Designing a helical minibinder against a Planctomycetota thioesterase

The site on this Planctomycetota thioesterase poses a problem of mixed chemistry. Its strands present hydrophobic side chains alongside polar backbone groups, and the neighbouring helices and loop add both acidic and basic residues. A binder has to fit this surface while making up for the water it displaces from polar groups.

Target sequence: MDHPVTYTHEVRVRYAETDRMGVLHHSRIFVLLELARTEMLRRHGMTYRQMEDEGWFLVIVKASCDFKAPAHYDDVLLIETTITRVTQTRIDHAYRVTRKSDGELIAEAETTLACLDRDGSVQRIPGNLRELLGV

Starting minibinder, 86 residues: MSRRKRFLLNVIKLLRKFAGDEEEALKALDEVERLVEEERYEEMLEYIRDFFEENAEEALKFPALGAFGLGLEKAYAYVKAEEENQ

The predicted pose of the binder on its target:
């Protein structure tokens, strides 16, 4: 049975990422999610920079997030990132964000990334990337 | 047309395809397309960031509207760095 690729990343909420009440800005969540999926790929032996140098560019074409609870300055968040689907040209991720100290669910999110060439046109995901992702 | 402009316009075209009939996403794409056509890239970034500063939770309930800003900001960062190195 093939299993989805899943990684969990730890990140601390910094003051600059919060509003006046010390609550993580909702707009900042996707910066944290990008860090998580970038690191996930790195741990599988490929970096976004390497892909871009070779002419493959991943761009978000769908993104949603369901905010369940606030995160505060200095909270440590666990971001569980799962690749849920890989097509010929797209990669779907799901994210589950919890607070490490008490296990509270902070957010659930999804992204769809499209694979583009140097001109911004859709192209096929390279075979070596598909192999790394188990597809 | 410069590669930066071509890349961004093609990304906008792709985002329109995924937006379908999400009217707010289409309106946002219209504005950023105009800014890209006029090569006003820093104003495009400001528009995106202002939009999400005021609208993030609502925007992220709708997949295409969430993607409008996140995809374009990343796309611009990519081609901006290439052009500055020339």
């Amino acid at each position: 049975m093939d299993h989805p690729v899943t990684y969990t990343h730890e990140v601390r909420v910094r003051y600059a990422e919060t509003d006046r009440m010390g609550v993580l800005h909702h707009s900042r969540i996707f910066v944290l999610l990008e860090l998580a999926r970038t690191e996930m790929l790195r741990r599988h032996g490929m970096t976004y920079r390497q892909m871009e140098d070779e002419g493959w560019f991943l761009v978000i074409v769908k993104a949603s997030c369901d905010f369940k609870a606030p995160a505060h300055y200095d909270d440590v968040l666990l971001i569980e990132t799962t690749i849920t689907r890989v097509t010929q040209t797209r990669i779907d991720h799901a994210y589950r964000v919890t607070r490490k100290s008490d296990g509270e669910l902070i957010a659930e999110a999804e992204t769809t990334l499209a694979c583009l060439d140097r001109d911004g046109s859709v192209q096929r995901i390279p075979g070596n990337l598909r192999e790394l992702l188990g597809v | 047309m410069s590669r930066r402009k071509r890349f961004l316009l093609n990304v906008i075209k792709l985002l329109r395809k995924f937006a379908g009939d999400e009217e707010e996403a289409l309106k946002a794409l219209d504005e950023v397309e105009r800014l890209v056509e006029e090569e006003r890239y820093e104003e495009m970034l400001e528009y995106i960031r202002d939009f999400f500063e005021e609208n993030a939770e609502e925007a992220l309930k709708f997949p295409a509207l969430g993607a409008f800003g996140l995809g374009l900001e990343k796309a611009y960062a990519y081609v901006k760095a290439e052009e500055e190195n020339q």

All structures and binding effects described here are predicted by computation, and none is measured. Each step makes one mutation in the template, meaning the best binder so far, and is compared with it. A mutation is carried forward only if the design ranks higher.

Step 1 makes Leu60His in binder helix 3, and the design ranks about level with the template. Histidine keeps the backbone hydrogen bond to target Cys65, but trades leucine's packing against target Phe30, Cys65 and Phe67 for contact with Asp66. Binder Phe52 now reaches target Phe30, which may offset the loss.

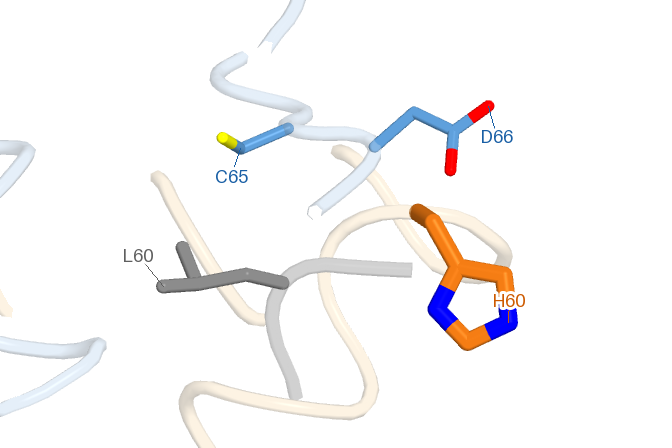
Leu60His beside target Cys65 and Asp66, with the old binder laid onto the new pose, the old side chain gray, the new one orange and target residues blue. Dashes in these pictures mark polar contacts in a single prediction; a bond that most other predictions lack is treated as absent in the text.

In step 2, Ala67Val in helix 4 ranks lower. Valine meets target Ile60, Val61 and Lys62 just as alanine does, but binder Phe18 loses target Lys62, and binder Ala56 loses target His26 and Ser27. The branched side chain probably props the helix away from the strand.

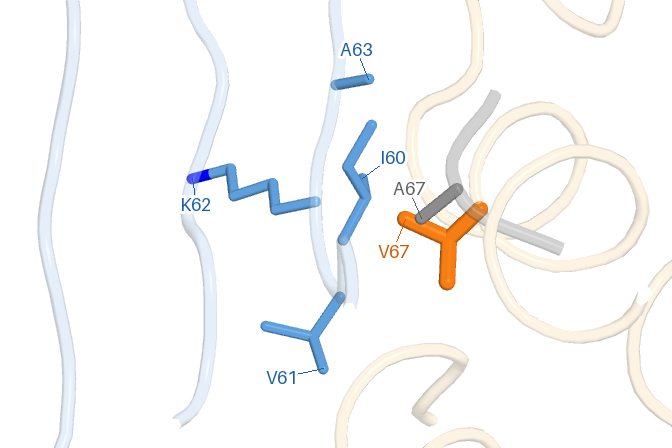
Ala67Val with target Ile60, Val61, Lys62 and Ala63.

Step 3, Glu82Phe in helix 4, ranks higher. The glutamate forms a salt bridge with target Arg118, whereas the new ring lies against both Arg118 and target Phe57. Aromatic rings pair well with each other and with arginine, and covering this patch may be worth more than a charge pair that competes with water. Phe82 joins the template.

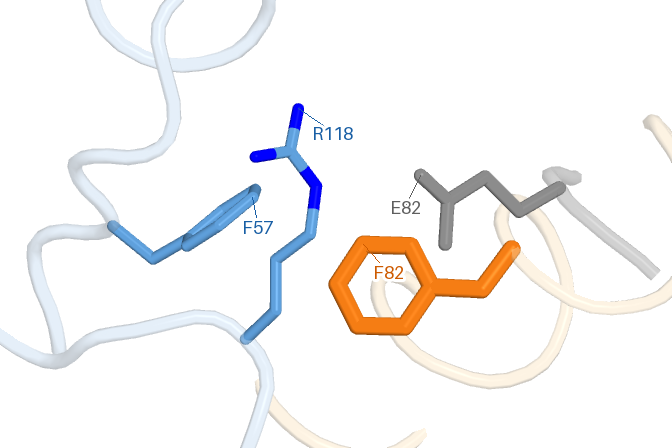
Glu82Phe with target Phe57 and Arg118.

Step 4 tries Leu60His on the new template, where it ranks lower. The backbone bond to target Cys65 again survives, and the side chain again leaves target Phe30 and Phe67 for Asp66. Binder Glu57 also loses target Phe67, so poorer coverage of these aromatic residues is a plausible cause.

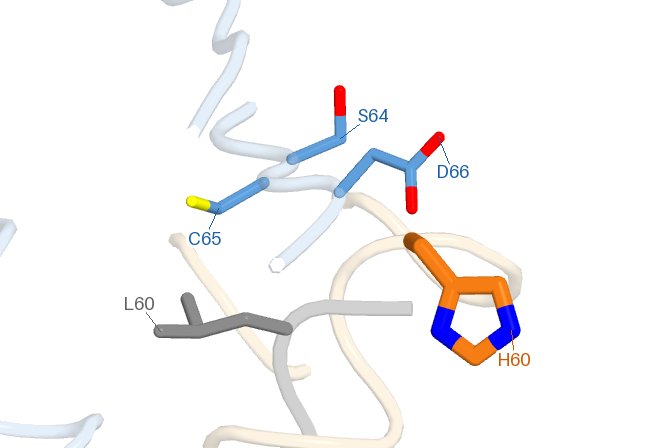
Leu60His near target Ser64, Cys65 and Asp66, with the old binder laid onto the new pose.

With Asn10Tyr in helix 1, step 5 ranks far lower. Asparagine hydrogen-bonds to the backbone of target Asp119 and rests against Gly120 in the same loop. The mutant cannot be placed reliably on the target, so its contacts are unknown. Tyrosine may simply be too large to replace a short amide so near the backbone.

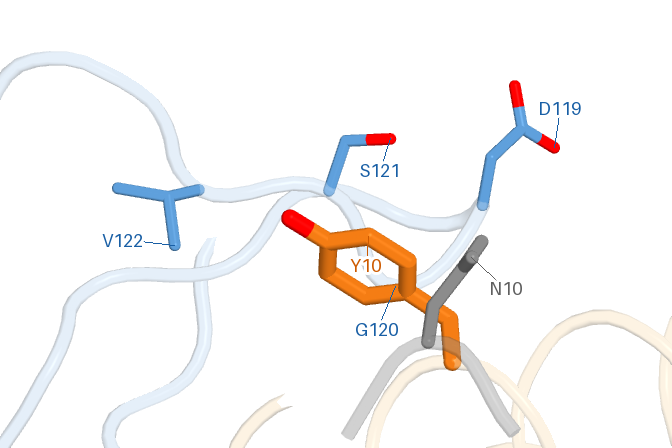
Asn10Tyr with target Asp119, Gly120, Ser121 and Val122.

Step 6 introduces Ala67Phe and ranks far lower. Alanine nestles against target Ile60, Val61 and Lys62, but phenylalanine only grazes target Ala63. Binder Ala56 and Glu57 both lose target His26, and Ala56 loses target Ser27 as well, although binder Phe52 picks it up. The ring apparently finds no room in the space that holds a methyl group.

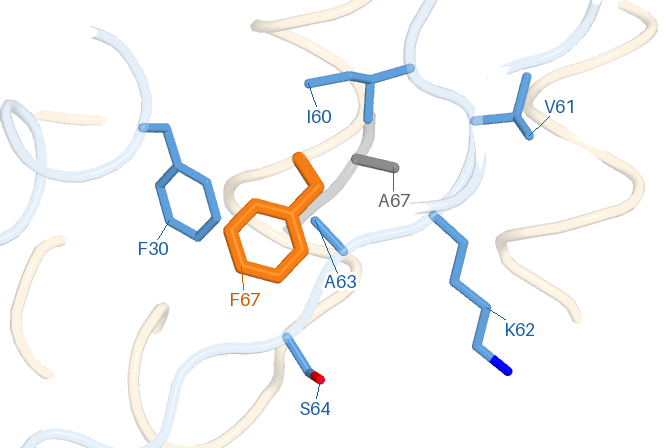
Ala67Phe with target Phe30 and the strand from Ile60 to Ser64.

Gly71Leu in helix 4, step 7, ranks far lower. Glycine only brushes target Val59 and Ile60, while leucine presses against both and reaches Val61. Meanwhile binder helix 3 gives up contacts with target His26, Cys65 and Phe67. Glycine probably allows a close approach, so added local contact comes at the expense of the wider fit.

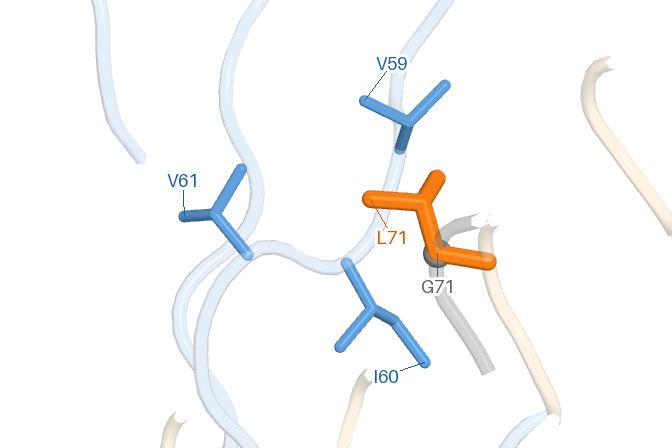
Gly71Leu with target Val59, Ile60 and Val61.

Step 8 makes Phe52Tyr in helix 3, and the design ranks higher. Either ring has only glancing contact with target Ser27, so direct contacts do not explain the gain. Binder Leu60 does extend its packing to target Ala63 and Ser64, suggesting a small change in how the helix sits. The template now carries both Tyr52 and Phe82.

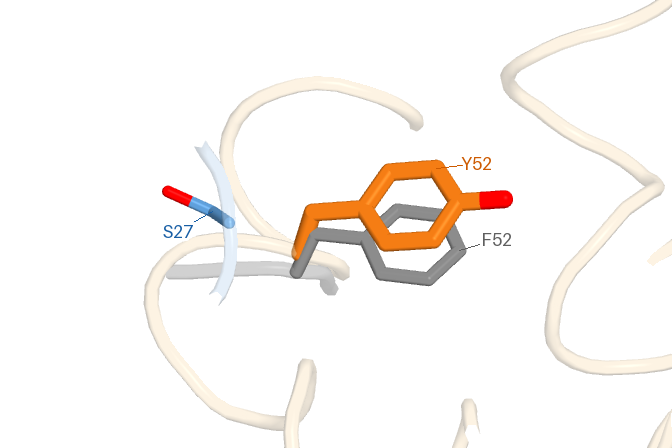
Phe52Tyr with target Ser27.

In step 9, Glu83Ala in helix 4 ranks far lower. Neither side chain keeps up any contact with the target, and the interface offers no explanation for the drop.

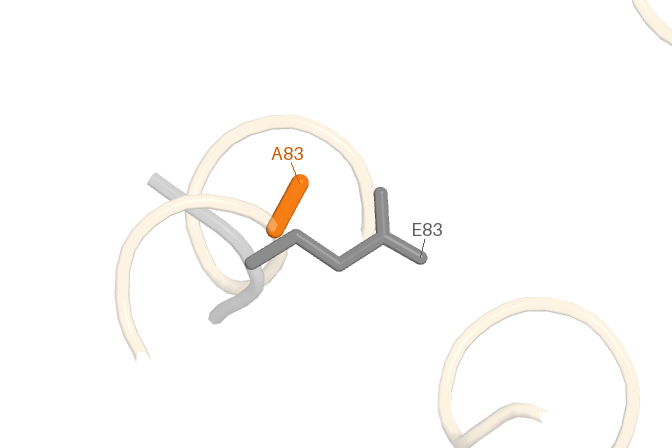
Glu83Ala, with no target residue close enough to draw.

Step 10, Leu70Ala in helix 4, ranks lower. Leucine spans target Phe30 and Ile60, but alanine reaches only Phe30. Binder Leu60 also loses target Ala63 and Ser64, and binder Glu57 loses target Phe67. This part of the helix seems to need a longer hydrophobic side chain to fill the gap.

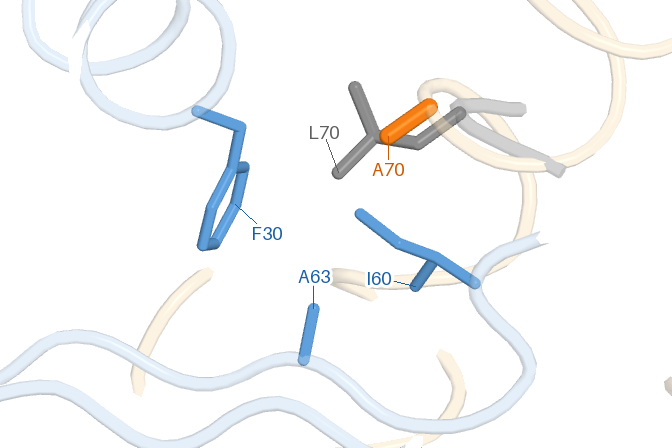
Leu70Ala with target Phe30, Ile60 and Ala63.

Arg3Asn in helix 1 leaves the ranking essentially unchanged at step 11. Binder Arg3 lies near the like charge of target Arg118 in the starting design, but on this template neither arginine nor asparagine engages the target consistently. The template keeps arginine.

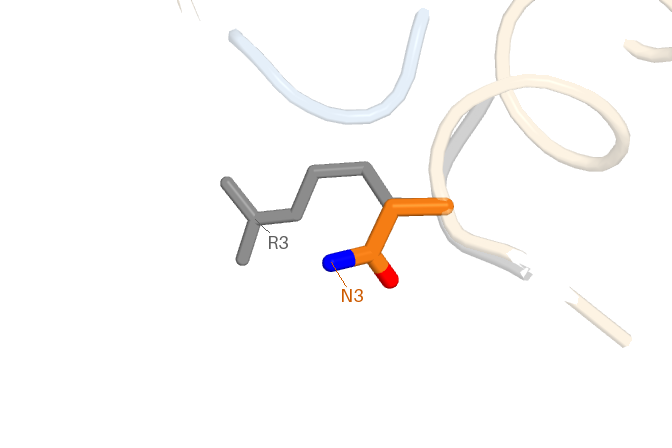
Arg3Asn, with no target residue near enough to show.

Step 12 returns to Leu60His, which ranks about the same as the template. Here histidine stays against target Phe30, Ser64 and Cys65 and keeps the backbone bond, while losing target Ala63 and Phe67. Retaining Phe30 may help, since the binder also touches it through Phe52 in step 1. Leucine stays in place.

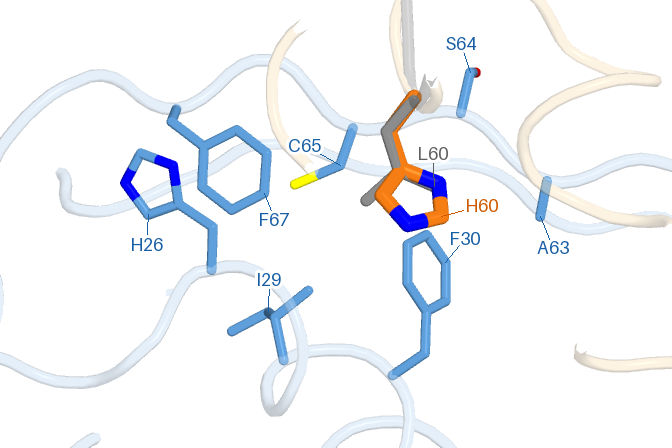
Leu60His among target residues including Phe30, Ala63, Ser64, Cys65 and Phe67.

At step 13, Tyr78Lys in helix 4 ranks lower. Tyrosine lies against target Glu52, Phe57 and Val59, and hydrogen-bonds to Glu52 and the backbone of target Leu58. Lysine still touches Phe57 and forms a salt bridge with Glu52, but loses Val59 and the backbone bond. Binder Phe82 also parts from target Phe57. The charge pair appears not to replace what the ring and hydroxyl provide together.

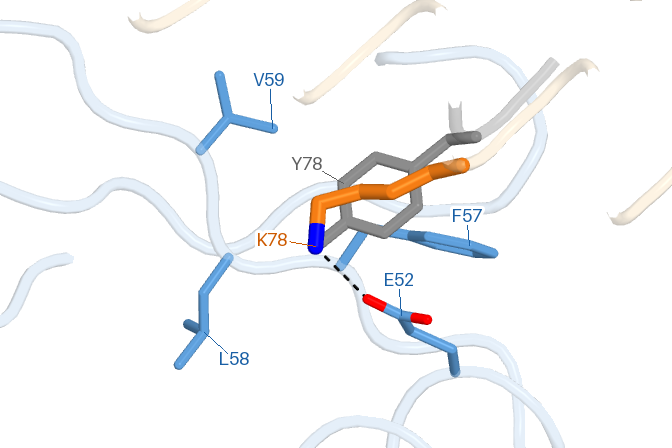
Tyr78Lys with target Glu52, Phe57, Leu58 and Val59.

Step 14 makes Ala67Glu, which ranks far lower. Alanine on this template contacts the target strand from Ile60 to Ala63, and glutamate retains only Ala63. Binder Phe18 and Ala56 lose the same contacts as with valine. Excess size would account for all the replacements at this position, and a carboxylate beside hydrophobic residues probably adds a penalty for shedding water.

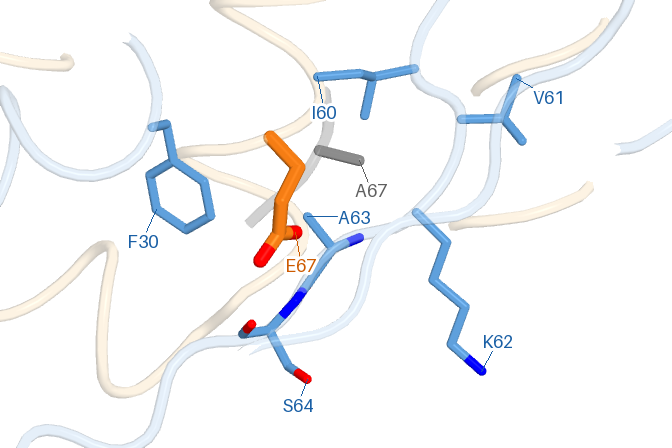
Ala67Glu with target Phe30 and the strand from Ile60 to Ser64.

Ala56Leu in helix 3, step 15, ranks roughly level with the template and is not kept. Both side chains touch target His26 and Ser27. There seems to be room for more bulk here, but little to gain from it.

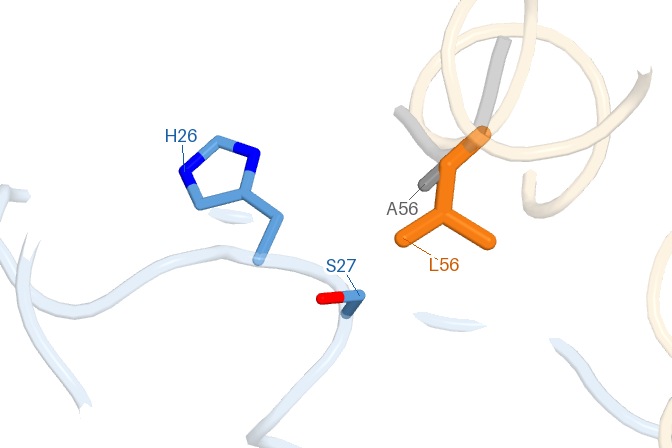
Ala56Leu with target His26 and Ser27.

Step 16, Ala56Asn, ranks far lower. Asparagine keeps contact with target His26 and Ser27 and adds a hydrogen bond to the Ser27 backbone. However, binder Glu57 loses target His26 and Phe67, and binder Leu60 loses target Ala63. Since leucine is tolerated, the likelier cause is polarity rather than size: satisfying the amide may pull the helix out of position.

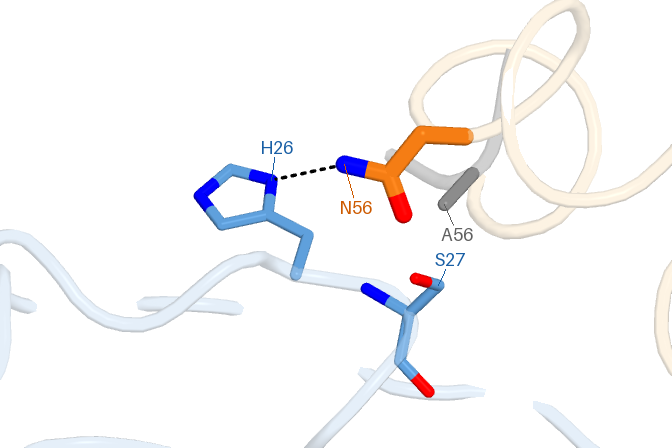
Ala56Asn with target His26 and Ser27.

With Gly71Val, step 17 ranks far lower. Valine makes fuller contact than glycine with target Val59 and Ile60, but binder helix 3 rearranges its contacts: Ala56 loses target His26, Glu57 loses target Phe67, and Leu60 trades target Ala63 for His26. Like leucine, valine probably acts as a wedge.

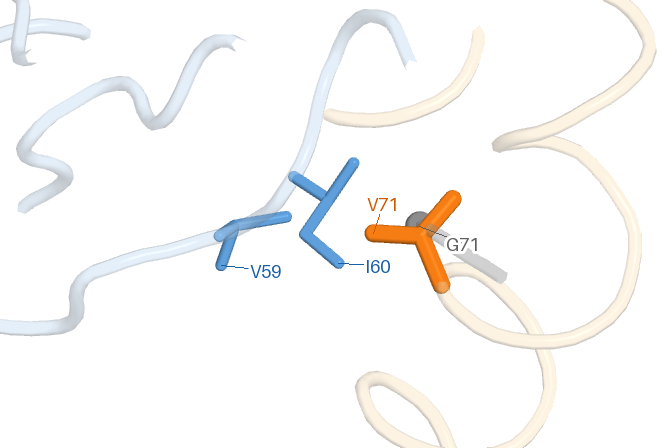
Gly71Val with target Val59 and Ile60.

Step 18 puts Arg6Pro into helix 1, and the ranking hardly moves. Arginine's salt bridge with target Asp119 gives way to a faint touch, suggesting that the bridge contributes little. Proline usually disrupts helices, but may be tolerated this near the start of one. The mutation is not carried forward.

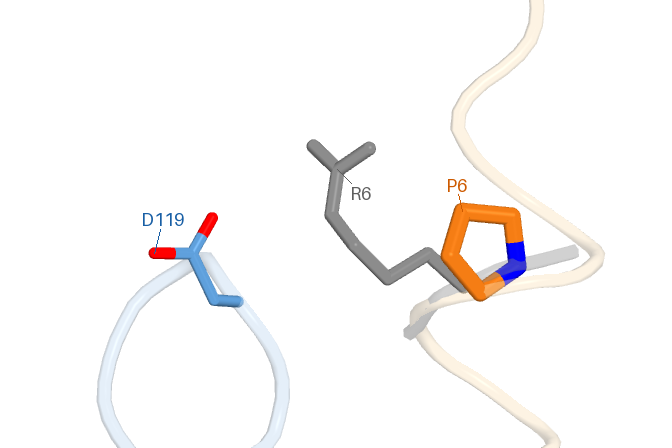
Arg6Pro with target Asp119.

The best design overall combines Phe52Tyr and Glu82Phe. It ranks far higher than the starting binder, and its interface is predicted with confidence.

Final sequence: MSRRKRFLLNVIKLLRKFAGDEEEALKALDEVERLVEEERYEEMLEYIRDFYEENAEEALKFPALGAFGLGLEKAYAYVKAFEENQ

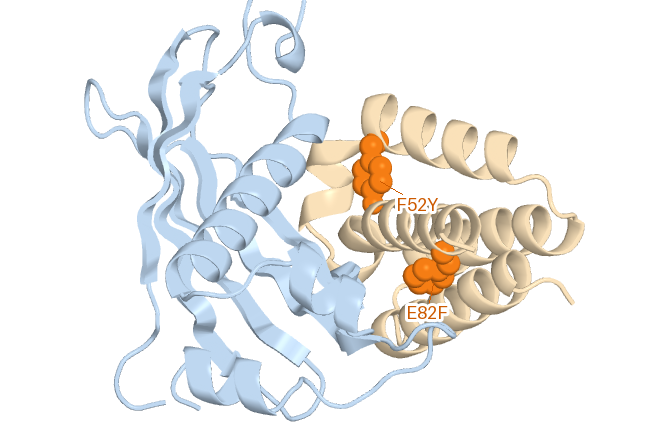
The final complex, with the target pale blue, the binder pale orange and the side chains that differ from the start as orange spheres.

Against this target, the predictions favor a binder whose helix 4 lies close along the strand from target Phe57 to Ala63. That means alanine at binder position 67 and glycine at 71, where every larger residue tried ranks lower. Larger side chains belong elsewhere on the helix: leucine at 70 to span target Phe30 and Ile60, tyrosine at 78 to combine packing with hydrogen bonds, and phenylalanine at 82 to cover target Phe57 and Arg118.

On the flanks, the predictions favor binder Asn10 for its bond to the target loop, tyrosine at 52, and a nonpolar residue at 56. Binder position 60 pairs its backbone with target Cys65, and leucine is more dependable there than histidine. Binder Phe7, Leu14, Leu15, Phe18, Glu57, Pro63 and Lys74 also make modelled contacts, but their preferences are untested.

The changes to avoid are bulk or charge at 67, bulk at 71, tyrosine at 10, asparagine at 56, trimming Leu70, and exchanging the rings at 78 or 82 for salt bridges. The predictions also favor keeping binder Glu83, even though it has no lasting contact with the target.